A phenylalanine on one helix of the target, an EthD domain-containing protein from Lipomycetaceae, lies where the CDR1 and CDR3 loops of a designed nanobody meet its surface. All structures here are computed, and every change in binding is a model's prediction for that variant, with nothing measured.

Target sequence: MSTQGLVRVVVMARRKAGLSLEEFQHYLKNNHGPLVAPWLKRYGVVGYVQHHKRQAFSRDGSAPEARGLGDFDSLADFYVPSYEAFQKAFEDPEYFEKVKPDEEKILDMDSVMIVVGVNEPII

Starting nanobody sequence: DVQLQASGGGSVQAGGSLRLSCVASQNIVKYADVGWYRQVPGSQRERVALIEKEKISYAGSVEGRFTISRDNAKNSIYLQMNNLKPEDSAVYYCRAEAWLKYWGQGTQVTVSS

Structure prediction before any mutation:
């Protein structure tokens, strides 16, 4: 799908303590994603992509320092007509009743970082 | 976007009362975890009172003197502060937590002895 004219919201978080990375990624793909997708679509989200981390390194080839820019377990992209449209989803009772409890099962909610921007494809 | 507007602060003598109000721009007060925090210059914001789902909790220093409540129809959160002490002087911030933590702009409470 073309992302032209869309805002890209990038959401990063660490997994909740006690989960292995494999358990976490499995749950995101097979449980959390399917749970939240219909709700997101109602709010005009036209793309939802989960980035499942495999490896991370620093420029010198070593593992990155803990708690730096690579210190996340989840990165998700949301493509929306505006950031305001994305924000409205989180005011819906369904977020509080179904989505937030599911996030709290698997995410360290205090670690959430958000970047809002646009894609500029070069190739 | 959720915006919170805090009001009701002011100056009072010790032993007095104030009622703080916080109005949310969107109808989320029923569902969100909500509360009041306070901050004096040079310190971190500290919890005063929270409503988390149906559970209300208070900082020990205010328990029995402060009462948090909400009015879902008015999308508002309140803090009734009785028997105020000089150590209660601070900027008071309301907060609503959905996916993000949304903060009010703060309202100054000054208690003189």
């Amino acid at each position: 799908m073309s992302t032209q004219g869309l805002v890209r919201v990038v959401v990063m978080a660490r997994r909740k303590a006690g989960l292995s990375l494999e358990e976490f990624q499995h749950y995101l793909k097979n449980n959390h994603g399917p749970l939240v997708a219909p709700w997101l679509k109602r709010y005009g989200v036209v793309g939802y992509v989960q980035h499942h981390k495999r490896q991370a390194f620093s420029r010198d080839g070593s593992a990155p320092e803990a708690r730096g820019l690579g210190d996340f377990d989840s990165l998700a992209d949301f493509y929306v007509p505006s950031y305001e449209a994305f924000q409205k989803a989180f005011e819906d009772p369904e977020y509080f009743e179904k989505v937030k409890p599911d996030e709290e099962k698997i995410l360290d909610m205090d670690s959430v970082m958000i970047v809002v921007g646009v894609n500029e494809p070069i190739i | 976007d959720v915006q919170l507007q805090a009001s009701g602060g002011g100056s009072v003598q010790a032993g007095g009362s104030l009622r703080l109000s916080c109005v949310a721009s969107q109808n989320i007060v029923k569902y969100a975890d909500v509360g009041w925090y306070r901050q004096v210059p040079g310190s971190q914001r500290e919890r005063v009172a929270l409503i988390e789902k149906e559970k209300i909790s208070y900082a020990g220093s205010v328990e029995g003197r402060f009462t948090i409540s909400r009015d879902n129809a008015k999308n508002s959160i309140y803090l009734q502060m009785n028997n105020l002490k000089p150590e209660d002087s601070a900027v008071y911030y309301c907060r609503a937590e959905a996916w993000l933590k949304y903060w009010g702009q703060g309202t100054q409470v000054t208690v003189s002895s």

Residues are numbered sequentially along each chain, without an antibody numbering scheme. The phenylalanine is target F96. Beside it is a hydrophobic patch made of target F90 and Y95 in helices, V11 and I114 in strands, and V112 in a loop. Target E91, K100, E104 and D110 add charge to the site. Each step applies one or more swaps to the template, meaning the best design so far, and a variant replaces the template only if its predicted binding improves. Swaps always name binder residues.

Step 1 is A32N/D33N/A98G. Binder A32 in CDR1 and A98 in CDR3 both rest on target F96, and binder D33 forms a salt bridge with target K100. Carrying these swaps, the binder is predicted to attach less firmly. The variant has no reliable placement, so its contacts are unknown. It alters both alanines against the ring and removes a charge, and any of these changes could be responsible.

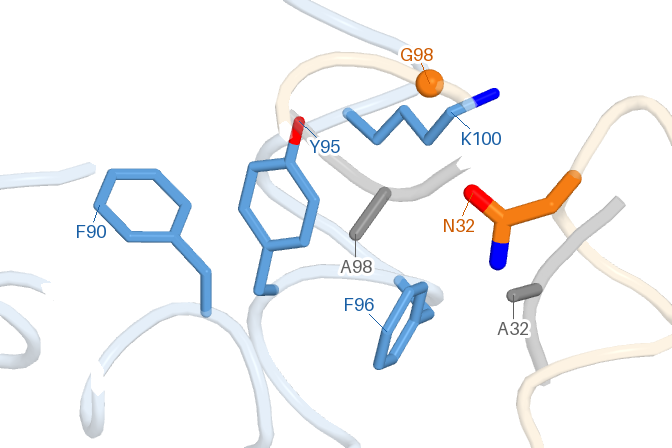
A98G and A32N near target F90, Y95, F96 and K100, with old side chains in gray, new ones in orange and target residues in blue. Dashes in these pictures mark polar contacts in a single prediction; the description keeps to bonds found in a majority of the models.

Step 2 is W99L, in CDR3. The tryptophan covers target V11, F86, F90, Y95, V112 and I114. The model suggests that W99L leaves affinity higher than before, and the variant becomes the template. Leucine touches less of the patch, keeping target F90, V112 and I114, but its backbone now forms a hydrogen bond to target Y95. The bulky indole may have kept the loop from settling into the site.

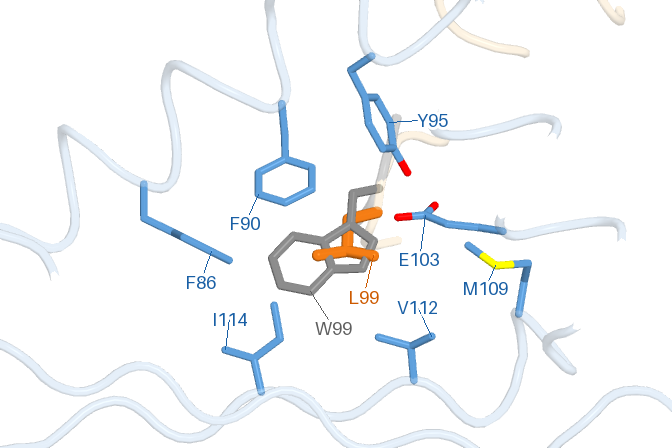
W99L among target F86, F90, Y95, E103, M109, V112 and I114.

Step 3 is A98N, replacing an alanine that contacts target F96. The complex with this variant is predicted to hold about as tightly as the template, which is retained. Asparagine makes a hydrogen bond to the backbone of target F90 and lies against F90, Y95 and F96, while binder I28 loses contact with target E91. The position evidently has room for a polar side chain, although the gains and the loss may cancel.

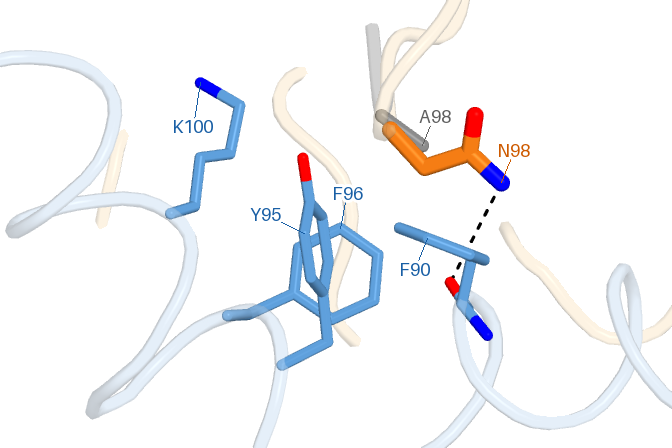
A98N with target F90, Y95, F96 and K100.

Step 4 is A32P/L99I/L100I. Binder A32 touches target F96, L99 sits in the hydrophobic patch, and L100 leans on target I114. Following these swaps, predicted binding is greatly reduced, and the model cannot place the binder with confidence. Proline restricts the backbone and isoleucine branches right beside it, so either loop could be distorted even though all the new residues are nonpolar.

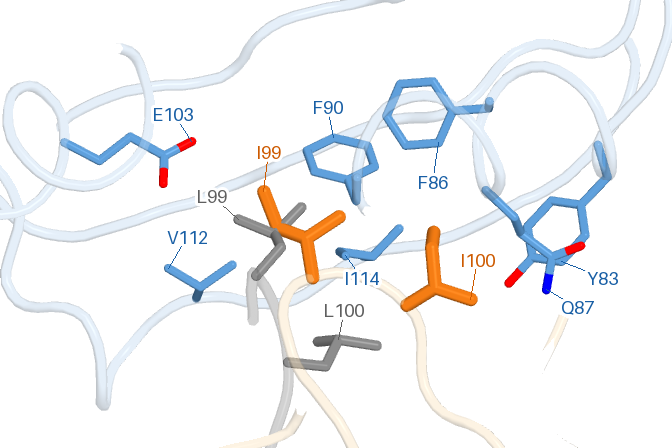
L99I and L100I with target Y83, F86, Q87, F90, E103, V112 and I114.

Step 5 is N27D/Y31Q/L100F. In CDR1, N27 grazes target E91 and Y31 lies across target P93 and F96, while L100 in CDR3 meets target I114. With these swaps, the binder is expected to attach far less firmly. No dependable structure emerges. An acid beside target E91, the loss of an aromatic ring and extra bulk at binder position 100 are all plausible causes.

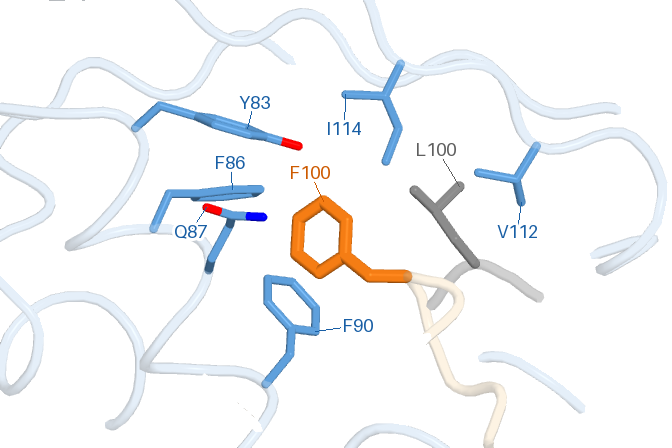
L100F near target Y83, F86, Q87, F90, V112 and I114.

Step 6 is A98S/L99Y/L100P, covering consecutive CDR3 residues that contact target F96, the hydrophobic patch and I114, respectively. The model suggests that affinity ends up much lower than before, and the binding geometry is uncertain. Proline could reshape the loop, or the tyrosine hydroxyl could be poorly accommodated among nonpolar side chains. The step does not separate these effects.

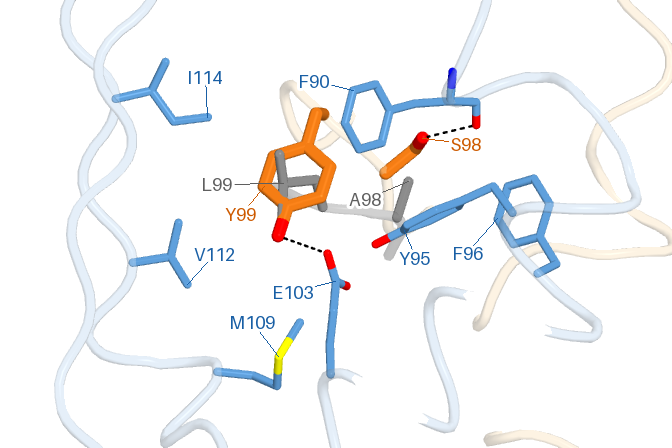
L99Y and A98S with target F90, Y95, F96, E103, M109, V112 and I114.

Step 7 is A98M, again at the CDR3 alanine on target F96. The modelled complex is far weaker than that of the template, with no trustworthy arrangement of the two chains. Since asparagine is tolerated here, growth beyond alanine is not the whole problem. A longer side chain may need a polar end to sit next to the backbone of target F90.

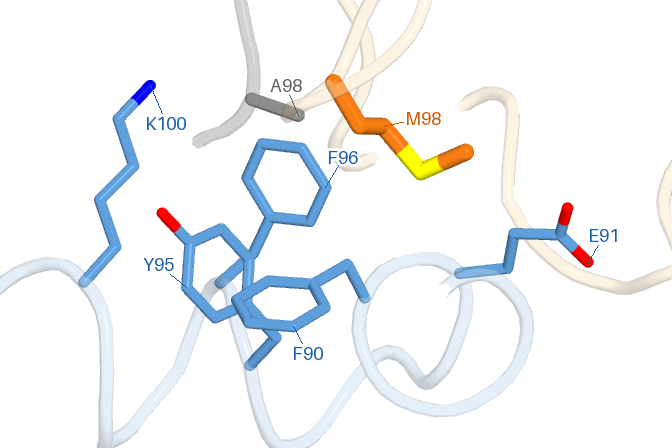
A98M near target F90, E91, Y95, F96 and K100.

Step 8 is A32I, at the CDR1 alanine that rests on target F96. Following A32I, computed binding falls sharply, and the binder has no well-defined position. A methyl group already reaches the ring, so a larger, branched side chain probably crowds the contact or disturbs the loop.

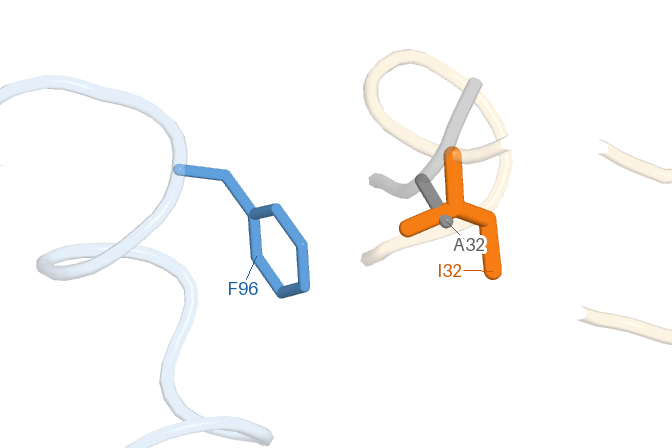
A32I beside target F96.

Step 9 is L100K, replacing the CDR3 leucine against target I114. Carrying L100K, the binder is predicted to attach much less firmly. Its new contacts cannot be read with confidence. Lysine brings a charge to a nonpolar contact, and shedding the water around that charge is likely to be costly.

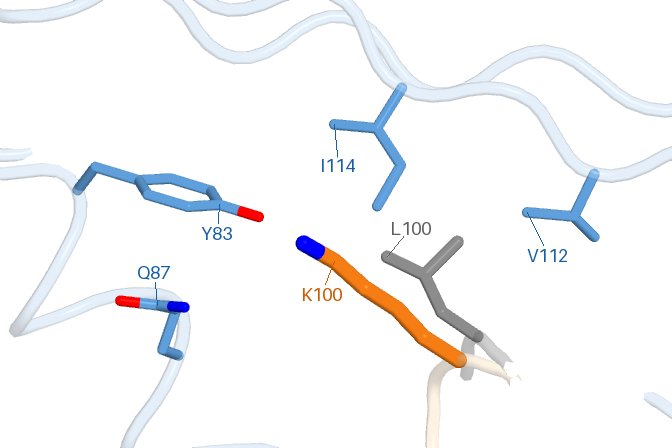
L100K overlaid on the template's pose, with target Y83, Q87, V112 and I114.

Step 10 is A98L/L99N/L100F. The outgoing residues span target F96, F90, V112 and I114, and include the backbone hydrogen bond to Y95. The model suggests that these swaps leave affinity far lower, without settling on a binding mode. A polar amide is a poor chemical match for the hydrophobic patch, though the larger residues on either side may also contribute.

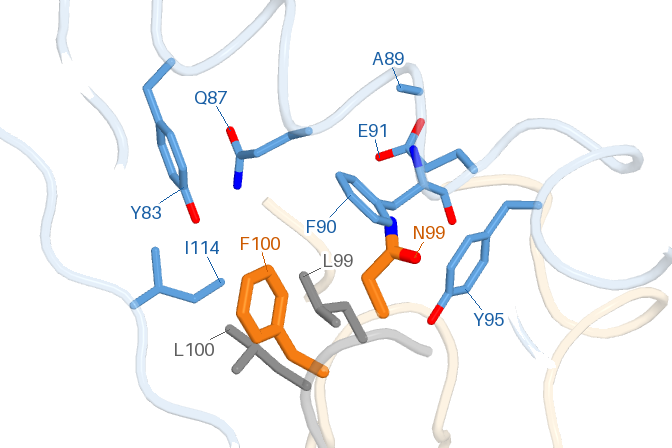
L99N and L100F overlaid on the template's pose, with target Y83, Q87, A89, F90, E91, Y95 and I114.

Step 11 is K53H, in CDR2. In the template, this lysine forms a salt bridge with target E104. The complex with the K53H variant is predicted to be less tight. Histidine makes no persistent contact with the target. It is shorter than lysine and mostly uncharged at neutral pH, so the lost salt bridge is the likely cause.

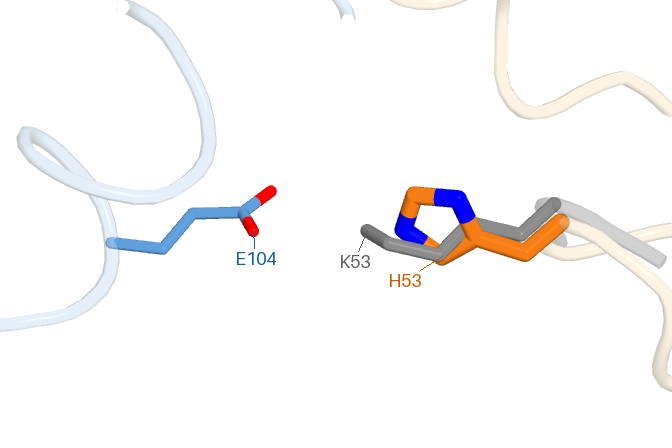
K53H with target E104.

Step 12 is E97Q, at a CDR3 glutamate that only brushes target F96 and K100. Following E97Q, predicted binding is reduced. Glutamine keeps both marginal contacts and adds another with target D110, so the contacts do little to explain the result. The negative charge may help through longer-range attraction to target K100.

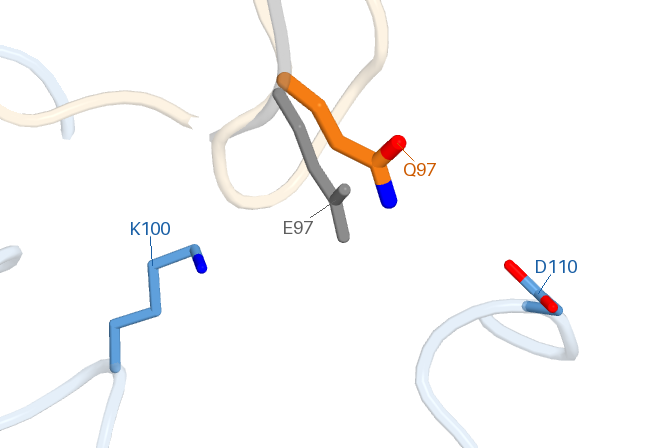
E97Q near target K100 and D110.

Step 13 is Q26I/D33E/L99I. Binder Q26 lies against target E91, D33 pairs with target K100 while sitting near the like charge of E104, and L99 occupies the patch. Carrying these swaps, the binder is expected to attach far less firmly, and its placement is doubtful. D33E keeps the charge but shifts it outward, and Q26I sets a nonpolar group beside an acid. L99I also appears in step 4, but is never tested alone.

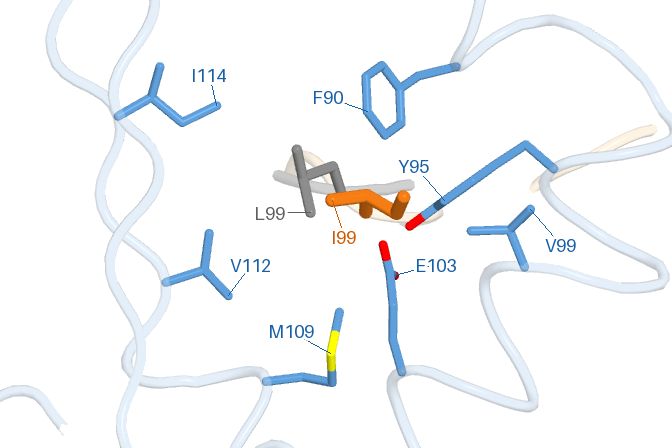
L99I overlaid on the template's pose, with target F90, Y95, V99, E103, M109, V112 and I114.

Step 14 is Y31E/D33K/L99F. Binder Y31 covers target P93 and F96, D33 bridges to target K100, and L99 contacts target F90, V112 and I114. The model suggests that affinity is lower than before. Phenylalanine spreads further across the patch, reaching target V11, F90, Y95, E103, M109, V112 and I114. However, binder E31 keeps only target F96, and K33 finds no stable partner. Binder K53 also loses its salt bridge to target E104, and binder E52 now lies close to that acid. The poorer charge pairing plausibly outweighs any benefit from the added packing.

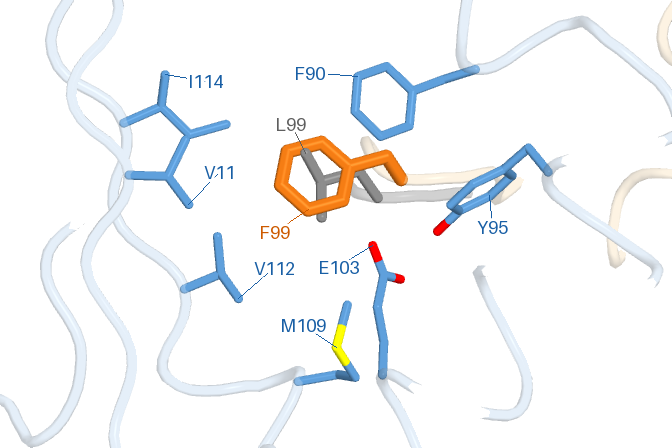
L99F among target V11, F90, Y95, E103, M109, V112 and I114.

Step 15 is D33N, at the CDR1 aspartate paired with target K100 and close to E104. The modelled complex is much weaker than that of the template, and its geometry is unreliable. Asparagine keeps nearly the same shape but lacks the charge. This points to the salt bridge with target K100 being worth more than any relief from repulsion by E104.

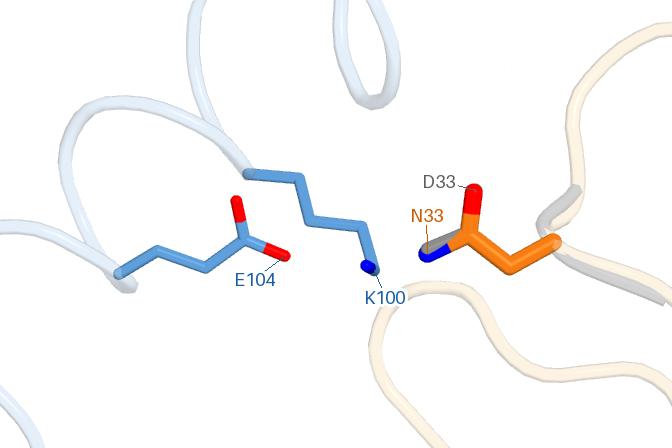
D33N overlaid on the template's pose, with target K100 and E104.

Step 16 is N27M/D33G/L99V. Binder N27 is at the edge of target E91, D33 pairs with target K100, and L99 lies in the patch. Following these swaps, predicted binding drops steeply, with no convincing docked structure. Removing the aspartate could be enough, given step 15, and valine may also be too short to fill the patch.

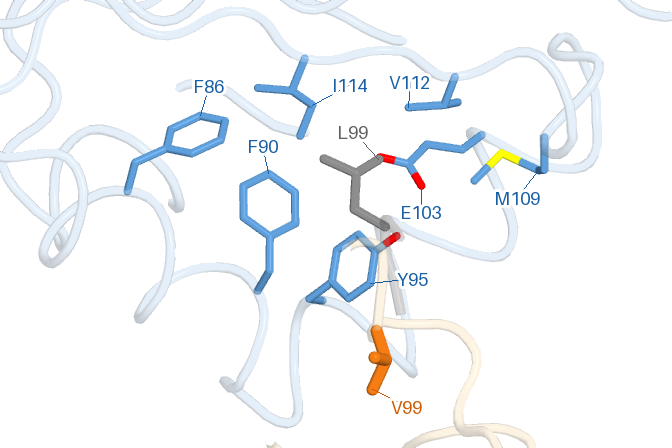
L99V overlaid on the template's pose, with target F86, F90, Y95, E103, M109, V112 and I114.

Step 17 is Y31L/A98L/L100I. Binder Y31 touches target P93 and F96, A98 touches F96, and L100 touches I114. Carrying these swaps, the binder is predicted to attach far less firmly, and the model is unsure where it sits. A98L resembles the nonpolar enlargement of step 7, and Y31L gives up a flat ring, but the effects cannot be separated.

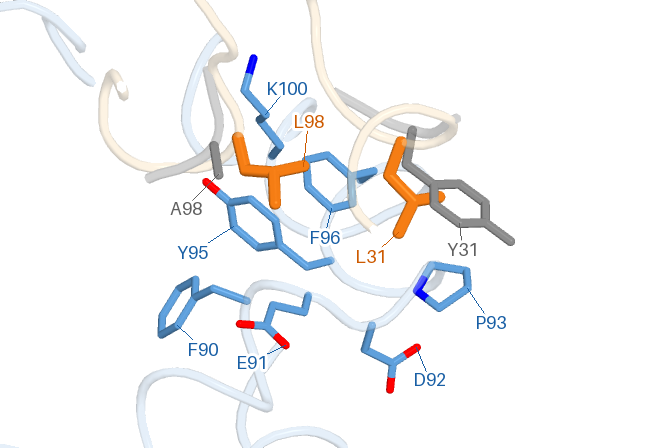
Y31L and A98L overlaid on the template's pose, with target F90, E91, D92, P93, Y95, F96 and K100.

Step 18 is E52K/A98K/L99F. Binder E52 in CDR2 has no lasting target contact, A98 rests on target F96, and L99 contacts target F90, V112 and I114. The model suggests that these swaps leave affinity higher than before, and all three enter the template. Binder K52 forms a salt bridge with target E104, despite lying near target K100. Binder K98 makes a hydrogen bond to the backbone of target F90, as asparagine does in step 3, and F99 packs against target V11, F90, Y95, V112 and I114. Binder Q26 and I28 lose contact with target E91, and A32 with target F96. Better charge matching and fuller coverage of the patch probably compensate, although no single swap can be credited.

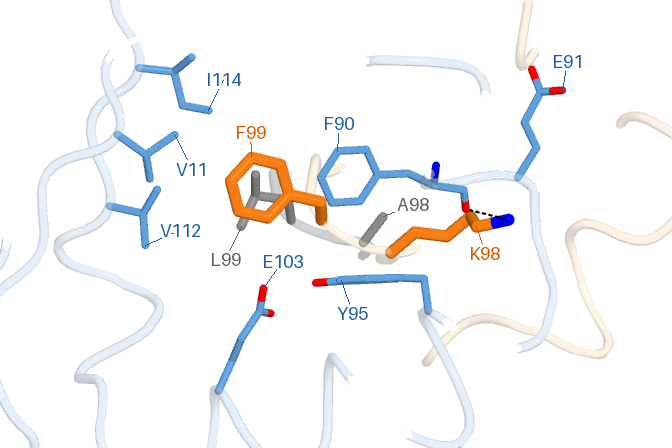
L99F and A98K with target V11, F90, E91, Y95, E103, V112 and I114.

Step 19 is Y31W/E97D/K101R. Binder Y31 lies on target P93 and F96, binder E97 now packs against target K100, and binder K101 in CDR3 forms a salt bridge with target D110. The complex with this variant is predicted to be tighter, and the swaps are carried forward. Tryptophan keeps target P93 and F96 and extends to target E97. Binder D97 only skims target F96 and K100, and R101 preserves the bridge to D110. Binder Q26 regains target E91, and binder D1 meets target Q87 while approaching the like charge of E91. Binder K98 loses its hydrogen bond, and F99 no longer packs against target Y95. The broader ring at position 31, with both charges conserved at 97 and 101, may explain the gain, but the contributions are not isolated.

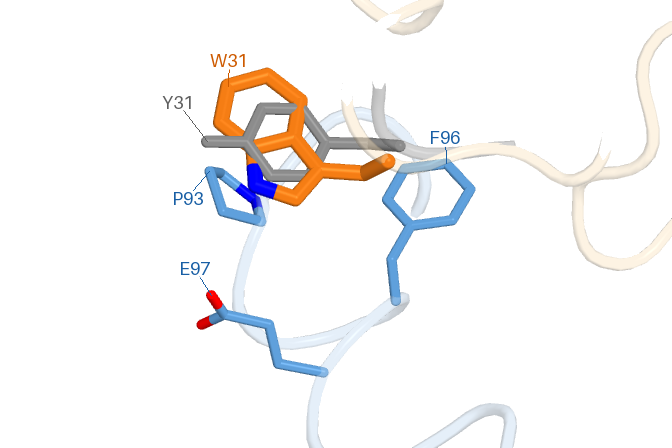
Y31W against target P93, F96 and E97.

The step 19 variant is the best design overall, differing from the start by Y31W/E52K/E97D/A98K/W99F/K101R. Its predicted binding is far better than that of the starting nanobody, and the modelled interface is moderately confident.

Final nanobody sequence: DVQLQASGGGSVQAGGSLRLSCVASQNIVKWADVGWYRQVPGSQRERVALIKKEKISYAGSVEGRFTISRDNAKNSIYLQMNNLKPEDSAVYYCRADKFLRYWGQGTQVTVSS

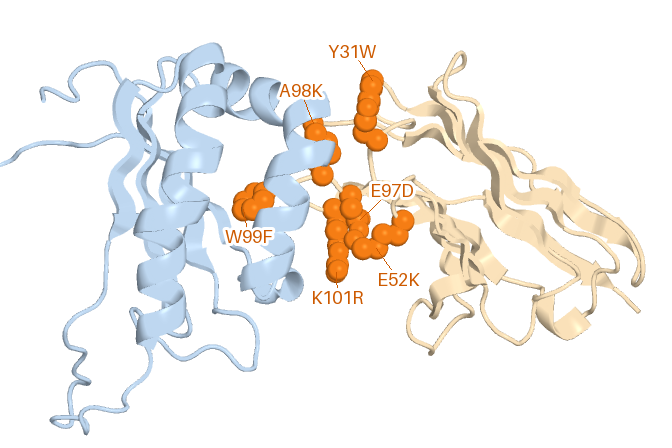
The final complex, with the target in pale blue, the binder in pale orange and side chains that differ from the start as orange spheres.

For this target, the predictions favor a hydrophobic core held between matched charges. Binder position 99 carries the patch around target V11, F90, V112 and I114. Leucine does better there than tryptophan, and the best design uses phenylalanine, both with a backbone hydrogen bond to target Y95. Leucine at binder position 100 adds contact with target I114. Around target F96, the predictions favor an aromatic ring at binder position 31 and a small alanine at 32, while 98 accepts alanine or a polar-ended asparagine or lysine. The preferred charges are aspartate at 33 for target K100, a CDR2 lysine for target E104, a basic residue at 101 for target D110, and an acid at binder position 97.

The clearest changes to avoid, each tested alone, are neutralizing binder D33 or E97, replacing K53 with histidine, and introducing isoleucine at 32, methionine at 98 or lysine at 100. Prolines in the contact loops and isoleucine or valine at 99 also accompany large predicted losses, but only in combination with other swaps, so the case against them is less certain.